# Mutating an antibody Fv against a siderophore synthetase carrier domain

The starting design is an antibody Fv with no reliably predicted position on its target, the carrier domain of the hydroxamate-type ferrichrome siderophore peptide synthetase from Schizosaccharomyces pombe.

Starting design: VH: QITLKESGPTLVKPTQTLTLTCTFSGFSLDDPGIGVSWIRQPPGKALEWLALIYLDIPIYNNPSLKSRLTVTKDTSKNQVVLTMTNMDPVDTATYYCARSENPGFPDYWGQGTLVTVSS VL: DIQMTQSPSSLSTSVGDRVTITCRASQGINKNLAWYQQKPGKAPKLLIYEASNLYSGVASRFSGSGSGTDFTFTISSLQPEDVATYFCQQKFRGSKTFGQGTKLEIK

Target: DGFQEKVILTISDFASIPFEKLSLNTKLSTIGIDSISAIQLSKDLREIFHLRISALDILNSSTINSLIRKLKRRR

Structure prediction before any mutation:
């Protein structure tokens, strides 16, 4: 899934974690996504994907997969 | 052997659009985690990261410059292209393209190209 | 935006001396910091990544340490070919900024 891959690449760059070390089951909290960083990540996701996503949407996503599902619904 | 080289005009008039091409070899932008960045350095000043492209995803570092920048790639030619609109004398700088791995720190850099913006 | 404050701005010392340069981040960046060497008219060269890891092919006299906000770059014994500007660069949570640099000269 090209969209899924692009989201994971965006998170990889943001969190400074190699792409191959991220999975759908990776918890956002374990890669350093907190309330402050979620604000910046939401800005990056809005700019890259042209989607309406908030910092709260990111914080309410436990894993990369749950975030991807939210993003897909807003396409 | 990994190489990158910047090409494009060395003199641009204010308000014109700058187009720079980074031609590279020895790696592929199709590899996940491999990206090409555009970074500039005004004479005697600090480096400024402009943009990064992974696969087809451009990421722009400075919100104040974002509306003026476009980064694209041409995989068939091993090229990444930077376009910067509405050039101003303050944009006079050496422009570098550079490779990054494990989305991190640029390790292979082109030699840079000085772009002067003057009437 | 994360600002990098580098000190000193310039340094003049002798061959064989120990050189210490520091960078301070305006907020914690864990170990997401690199050090570069730039000689006049040349592109930067990566020396240290992830605060303390020596990049491949880089001489062992170069080292880095630190975490959080305070980072140190050291040349254990200055050589003539080390005359250059040295600067740090952070990449933390979508932010990518460079320090202003330290110009290193030999007396």
């Amino acid at each position: 899934d090209g969209f899924q891959e692009k989201v994971i690449l965006t998170i990889s760059d943001f969190a400074s974690i190699p792409f191959e070390k991220l999975s759908l089951n990776t918890k956002l909290s374990t890669i350093g996504i907190d309330s402050i960083s979620a604000i910046q990540l939401s800005k990056d996701l809005r700019e890259i994907f042209h989607l309406r996503i908030s910092a709260l949407d990111i914080l309410n996503s436990s894993t990369i997969n749950s975030l991807i599902r939210k993003l897909k619904r807003r396409r | 052997q990994i190489t990158l080289k910047e090409s494009g005009p060395t003199l641009v008039k204010p308000t014109q659009t700058l187009t720079l091409t980074c031609t590279f070899s020895g790696f592929s932008l199709d590899d996940p985690g491999i990206g090409v960045s555009w970074i500039r350095q005004p004479p005697g000043k600090a480096l400024e990261w402009l943009a990064l492209i992974y696969l087809d995803i451009p990421i722009y570092n400075n919100p104040s410059l974002k509306s003026r920048l476009t980064v694209t790639k041409d995989t068939s030619k091993n090229q990444v292209v930077l376009t910067m609109t509405n050039m101003d004398p303050v944009d006079t700088a050496t422009y570098y393209c550079a490779r990054s791995e494990n989305p991190g720190f640029p390790d292979y850099w082109g030699q840079g190209t000085l772009v002067t913006v003057s009437s | 935006d994360i600002q990098m404050t580098q000190s000193p701005s310039s340094l003049s010392t002798s061959v064989g001396d120990r050189v210490t340069i520091t960078c301070r981040a305006s907020q914690g960046i864990n170990k997401n910091l690199a050090w570069y060497q730039q000689k006049p008219g040349k592109a930067p060269k990566l020396l240290i990544y992830e605060a303390s890891n020596l990049y491949s092919g880089v001489a062992s006299r170069f080292s880095g340490s630190g975490s959080g906000t305070d980072f140190t770059f050291t040349i254990s014994s200055l050589q003539p070919e080390d005359v250059a500007t040295y600067f740090c660069q952070q990449k933390f949570r979508g932010s990518k900024t460079f320090g202003q640099g330290t110009k290193l000269e030999i007396k």

Every structure and effect described here comes from computer prediction, not measurement. Binder residues are marked VH or VL and numbered sequentially along each chain, rather than by an antibody scheme.

## Step 1: VL K91D

What is the net effect on binding when the starting design takes VL K91D?

Result: A predicted net loss. The mutation reverses a charge in CDR-L3, but neither version has a dependable placement, so contacts cannot explain the loss. The starting design remains the running best.

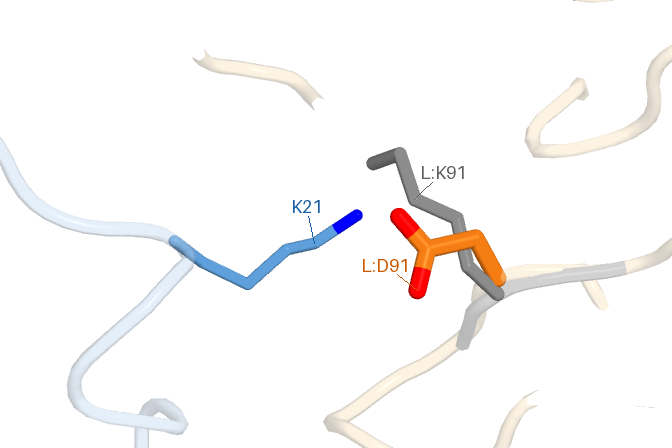
VL K91D, with the old binder laid onto the new pose, shows the old side chain in gray, the new in orange and target K21 in blue. Dashes in these pictures mark polar contacts in a single prediction; a bond that most other predictions lack is treated as absent in the text.

## Step 2: VL R93N

Would the VL R93N variant bind more weakly than the running best, or more strongly?

Result: More strongly, by prediction. The Fv now settles into a defined position, where VL N93 in CDR-L3 rests against target F14 and the two backbones share a hydrogen bond. A shorter, neutral side chain may help the loop approach. The mutation is carried forward.

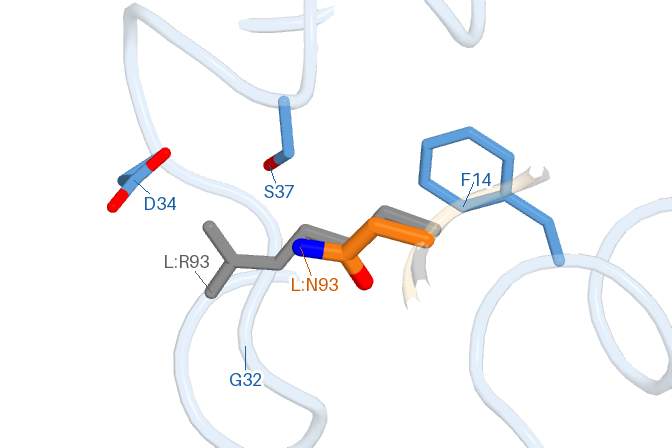
VL R93N is shown with target F14, G32, D34 and S37.

## Step 3: VH L55I and P103Y

Does the version with VH L55I and P103Y improve on the running best?

Result: No, predicted binding declines. Beforehand, VH L55 in CDR-H2 lies against target L9, and VH P103 in CDR-H3 against target S16, I17 and P18. Afterward, the placement is uncertain. Altered branching or the loss of a compact, rigid proline could spoil the fit, but the two effects cannot be separated. Neither mutation stays.

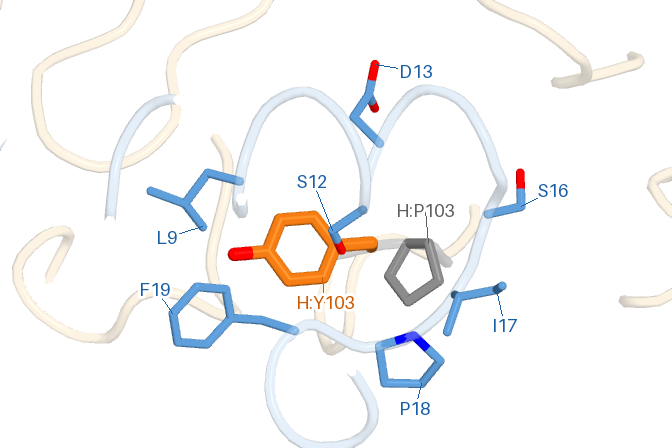
VH P103Y is shown with target residues including S16, I17 and P18.

## Step 4: VH N102Y

With VH N102Y, does the binder become less sticky toward the target?

Result: Yes, it is modelled as less sticky. VH N102 in CDR-H3 hydrogen-bonds to target S12, whereas the tyrosine variant finds no clear position. The ring may be too large for a site suited to a small amide. Asparagine stays.

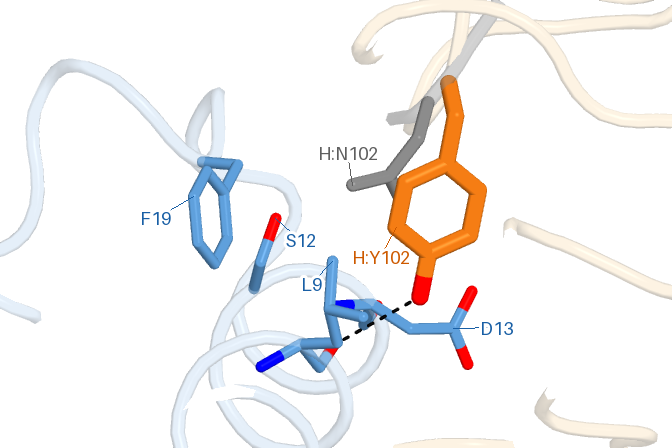
VH N102Y is shown with target L9, S12, D13 and F19.

## Step 5: VL N32H

Does VL N32H make this binder stickier?

Result: No, it is predicted to be about equally sticky. In CDR-L1, asparagine only grazes target S16, while histidine sits against it. Elsewhere, VH Y54 loses its hydrogen bond to target D13, and the changes may offset each other. The mutation is not kept.

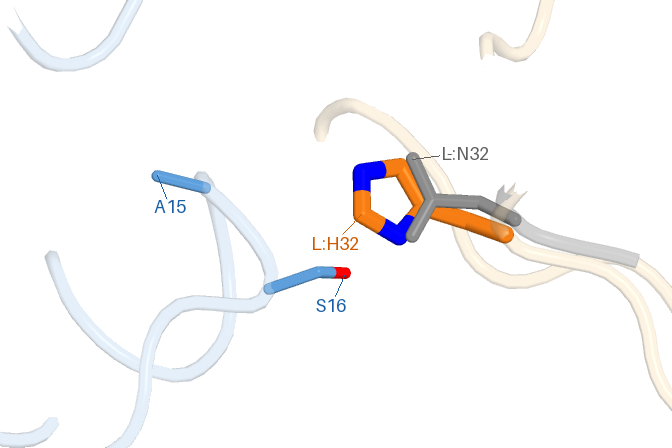
VL N32H is shown with target A15 and S16.

## Step 6: VL N93R and K96R

What is the net effect of combining VL N93R and K96R?

Result: Essentially no computed effect. In CDR-L3, the restored VL R93 lacks the backbone bond to target F14, but contacts target F14 and S37 and hydrogen-bonds to the backbone of target G32. VL R96 preserves lysine's salt bridge to target D13. VL K91 loses its own bridge to that residue and trades its backbone hydrogen bond to target S16 for another hydrogen bond there. Gains and losses plausibly balance, and the running best stands.

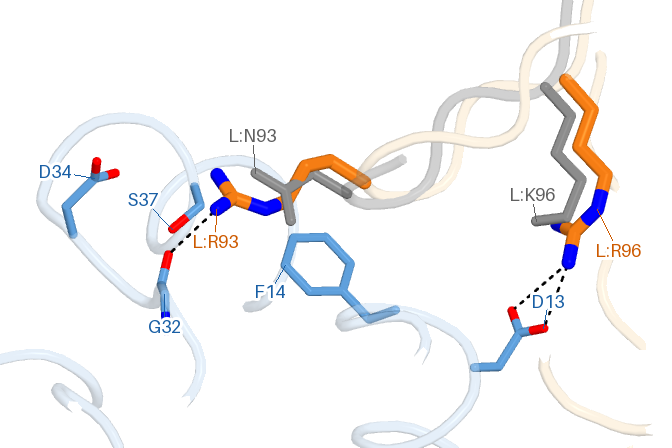
VL N93R and K96R are shown with target D13, F14, G32, D34 and S37.

## Step 7: VH I59L

Would VH I59L weaken binding or strengthen it?

Result: Probably neither; the predictions are roughly equal. Both isomers at this CDR-H2 position touch target D13. Leucine also reaches target I48, while VH Y54 loses its hydrogen bond to target D13, perhaps an even trade. Isoleucine stays.

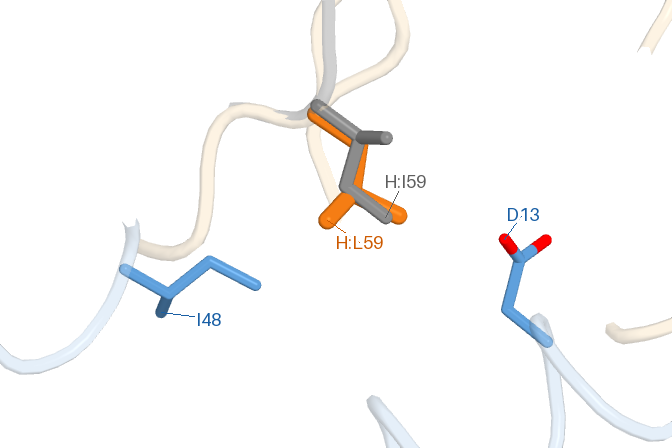
VH I59L is shown with target D13 and I48.

## Step 8: VH Y54R and I57E

Compared with the running best, is binding improved by VH Y54R and I57E?

Result: No, predicted binding falls sharply. In CDR-H2, VH Y54 touches and hydrogen-bonds to target D13, and VH I57 leans on target K6 and L9. With both mutations, the Fv has no trustworthy placement. Two new charges may suit this partly nonpolar patch poorly, though neither can be blamed alone. Both are dropped.

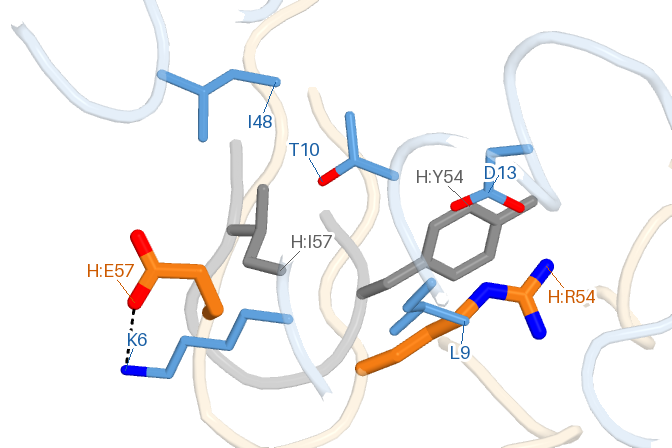
VH I57E and Y54R are shown with target K6, L9, T10, D13 and I48.

## Step 9: VH Y54L

Does the binder lose stickiness with VH Y54L?

Result: No, it is expected to become stickier. Leucine gives up tyrosine's contacts with target D13 and nestles against target L9. Pairing two hydrophobic side chains seems to be worth more here than the hydrogen bond. The mutation joins the running best.

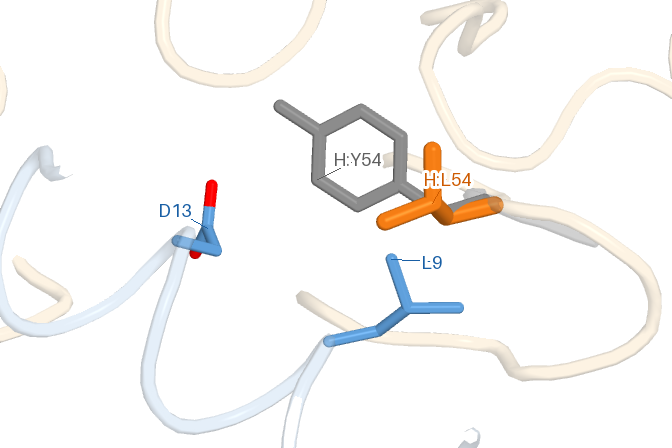
VH Y54L is shown with target L9 and D13.

## Step 10: VH G33V

Does VH G33V make the Fv stickier to the target?

Result: Yes, stickier in the prediction. Glycine in CDR-H1 makes no consistent target contact, whereas valine meets target F19. VH N102 also gains packing against target D13. Valine probably helps by covering an aromatic surface that glycine cannot reach, and it is carried forward.

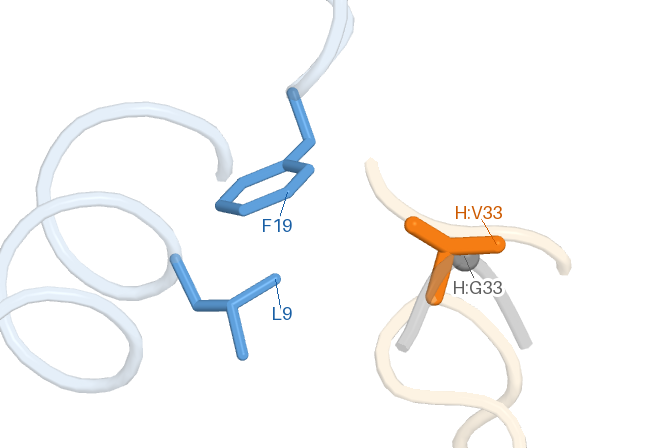
VH G33V is shown with target L9 and F19.

## Step 11: VH Y60R

What happens to binding overall when the running best takes VH Y60R?

Result: A computed net loss. The CDR-H2 tyrosine has no lasting target contact, and arginine merely brushes target E47 without forming a salt bridge. Meanwhile, VH I59 loses contact with target T10, suggesting that tyrosine helps position its neighbor. Tyrosine stays.

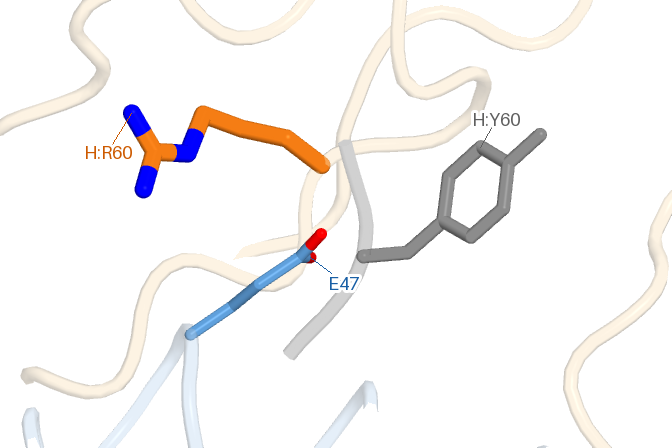
VH Y60R is shown with target E47.

## Step 12: VH D56W

Would the VH D56W variant be a weaker binder, or a stronger one?

Result: Much weaker, the prediction says. VH D56 in CDR-H2 forms a salt bridge with target K6, while tryptophan finds no regular partner. Packing of VH I59 against target T10 and of VH N102 against target D13 also disappears. The charge pair appears to anchor the surrounding interface, and aspartate stays.

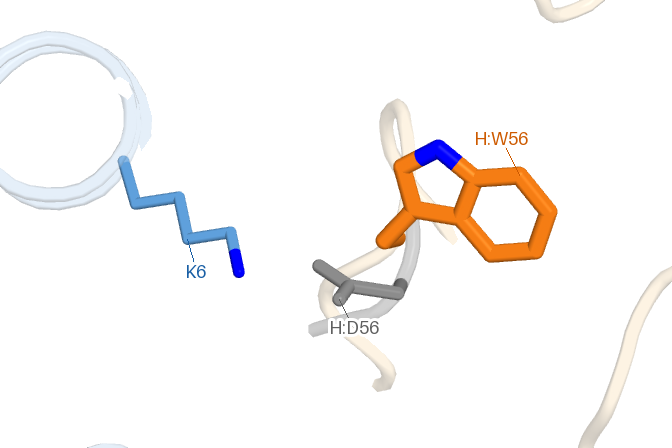
VH D56W is shown with target K6.

## Step 13: VH D31N and VL N32Q

Does the version with VH D31N and VL N32Q bind better than the running best?

Result: Yes, predicted binding improves. VH position 31 in CDR-H1 has no persistent target contact in either form. VL Q32 turns a glancing touch on target S16 into packing and a hydrogen bond, while VL K91 loses its backbone bond to that serine. Glutamine's longer reach is a plausible cause, but neither mutation is tested alone. Both are carried forward.

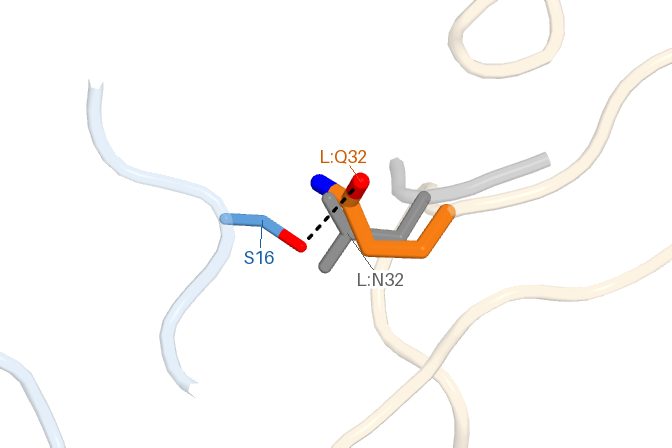
VL N32Q is shown with target S16.

## Step 14: VH I59L

On the present running best, does VH I59L make the binder less sticky?

Result: Yes, far less sticky as modelled. Isoleucine now contacts target T10 as well as D13, and leucine exchanges the T10 contact for target I48. That may be why a mutation that is neutral in step 7, with no such contact to lose, is costly here.

Other shifts look helpful but evidently do not compensate: VH I57 meets target L9, VL K91 regains its backbone bond to target S16, and VH K66 is no longer near the like-charged target K43. The mutation is dropped.

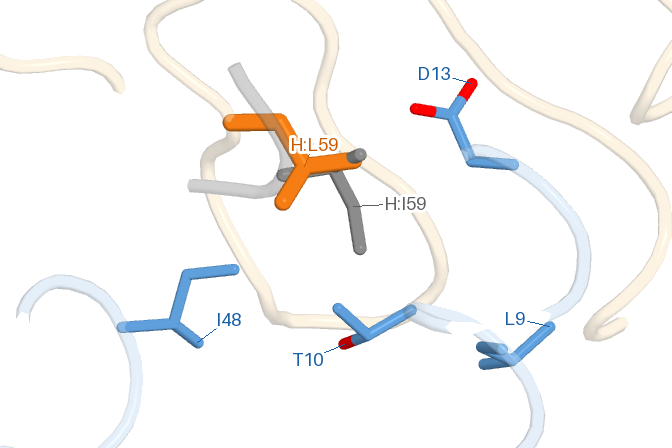
VH I59L is shown with target L9, T10, D13 and I48.

## Step 15: VH I59Y

Does VH I59Y make this binder stickier?

Result: No, it is predicted to be much less sticky. Tyrosine hydrogen-bonds to target T10 and lies against target T10 and I48, but loses isoleucine's contact with target D13. VH K66 again parts from target K43. The contacts do not fully explain so large a loss, though touching target T10 and D13 together may matter. Isoleucine stays.

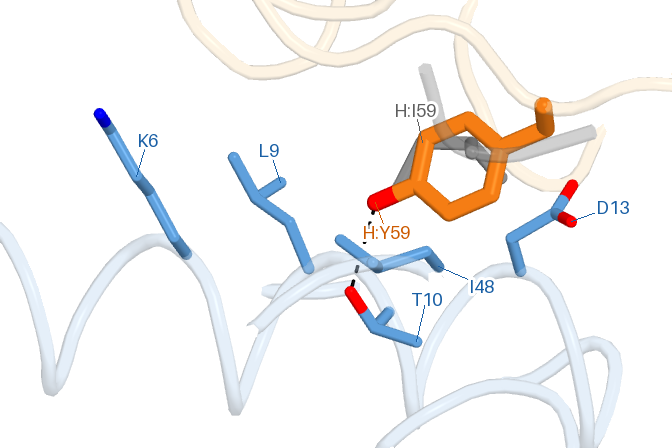
VH I59Y is shown with target K6, L9, T10, D13 and I48.

## The final design

The overall best comes from step 13 and carries VH D31N, G33V and Y54L with VL N32Q and R93N. It is predicted to bind far better than the starting design, through a confidently modelled interface.

Final design: VH: QITLKESGPTLVKPTQTLTLTCTFSGFSLDNPVIGVSWIRQPPGKALEWLALILLDIPIYNNPSLKSRLTVTKDTSKNQVVLTMTNMDPVDTATYYCARSENPGFPDYWGQGTLVTVSS VL: DIQMTQSPSSLSTSVGDRVTITCRASQGINKQLAWYQQKPGKAPKLLIYEASNLYSGVASRFSGSGSGTDFTFTISSLQPEDVATYFCQQKFNGSKTFGQGTKLEIK

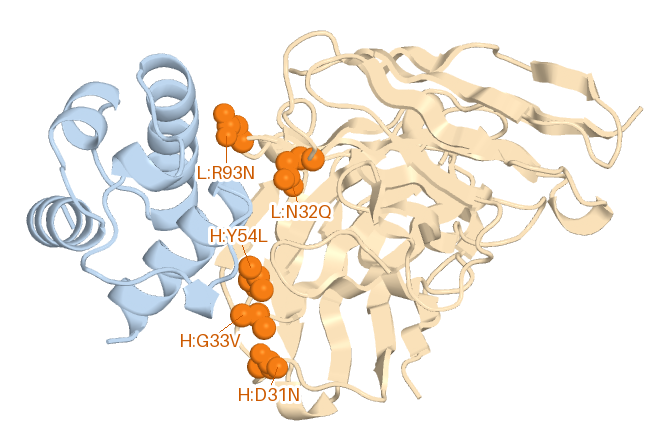
The whole final complex is shown with the target in pale blue, the binder in pale orange and side chains that differ from the start as orange spheres.

## What does this target want from a binder?

The predictions favor nonpolar packing along the target helix bearing K6, L9 and D13 and the stretch that follows. VH P32 and L55 cover target L9, VH V33 meets target F19, VH I57 spans target K6 and I48, and VH P103 lies along target S16 to P18. Leucine is preferred to tyrosine at VH 54, and isoleucine suits VH 59, against target T10 and D13.

They also favor matched charges: acidic VH D56 for target K6, and basic VL K91 and K96 for target D13. Framework VH K66 pairs with target E47, despite target K43 nearby. Neutral amide residues suit the hydrogen-bonding sites, with VH N102 at target S12, VL Q32 at target S16, and VL N93 bonding through its backbone to target F14.

The predictions argue against removing the VH D56 salt bridge, making VL 91 acidic, and placing arginine at VH 60, tyrosine at VH 102, or leucine or tyrosine at VH 59. The pairs VH Y54R with I57E and VH L55I with P103Y are also disfavored.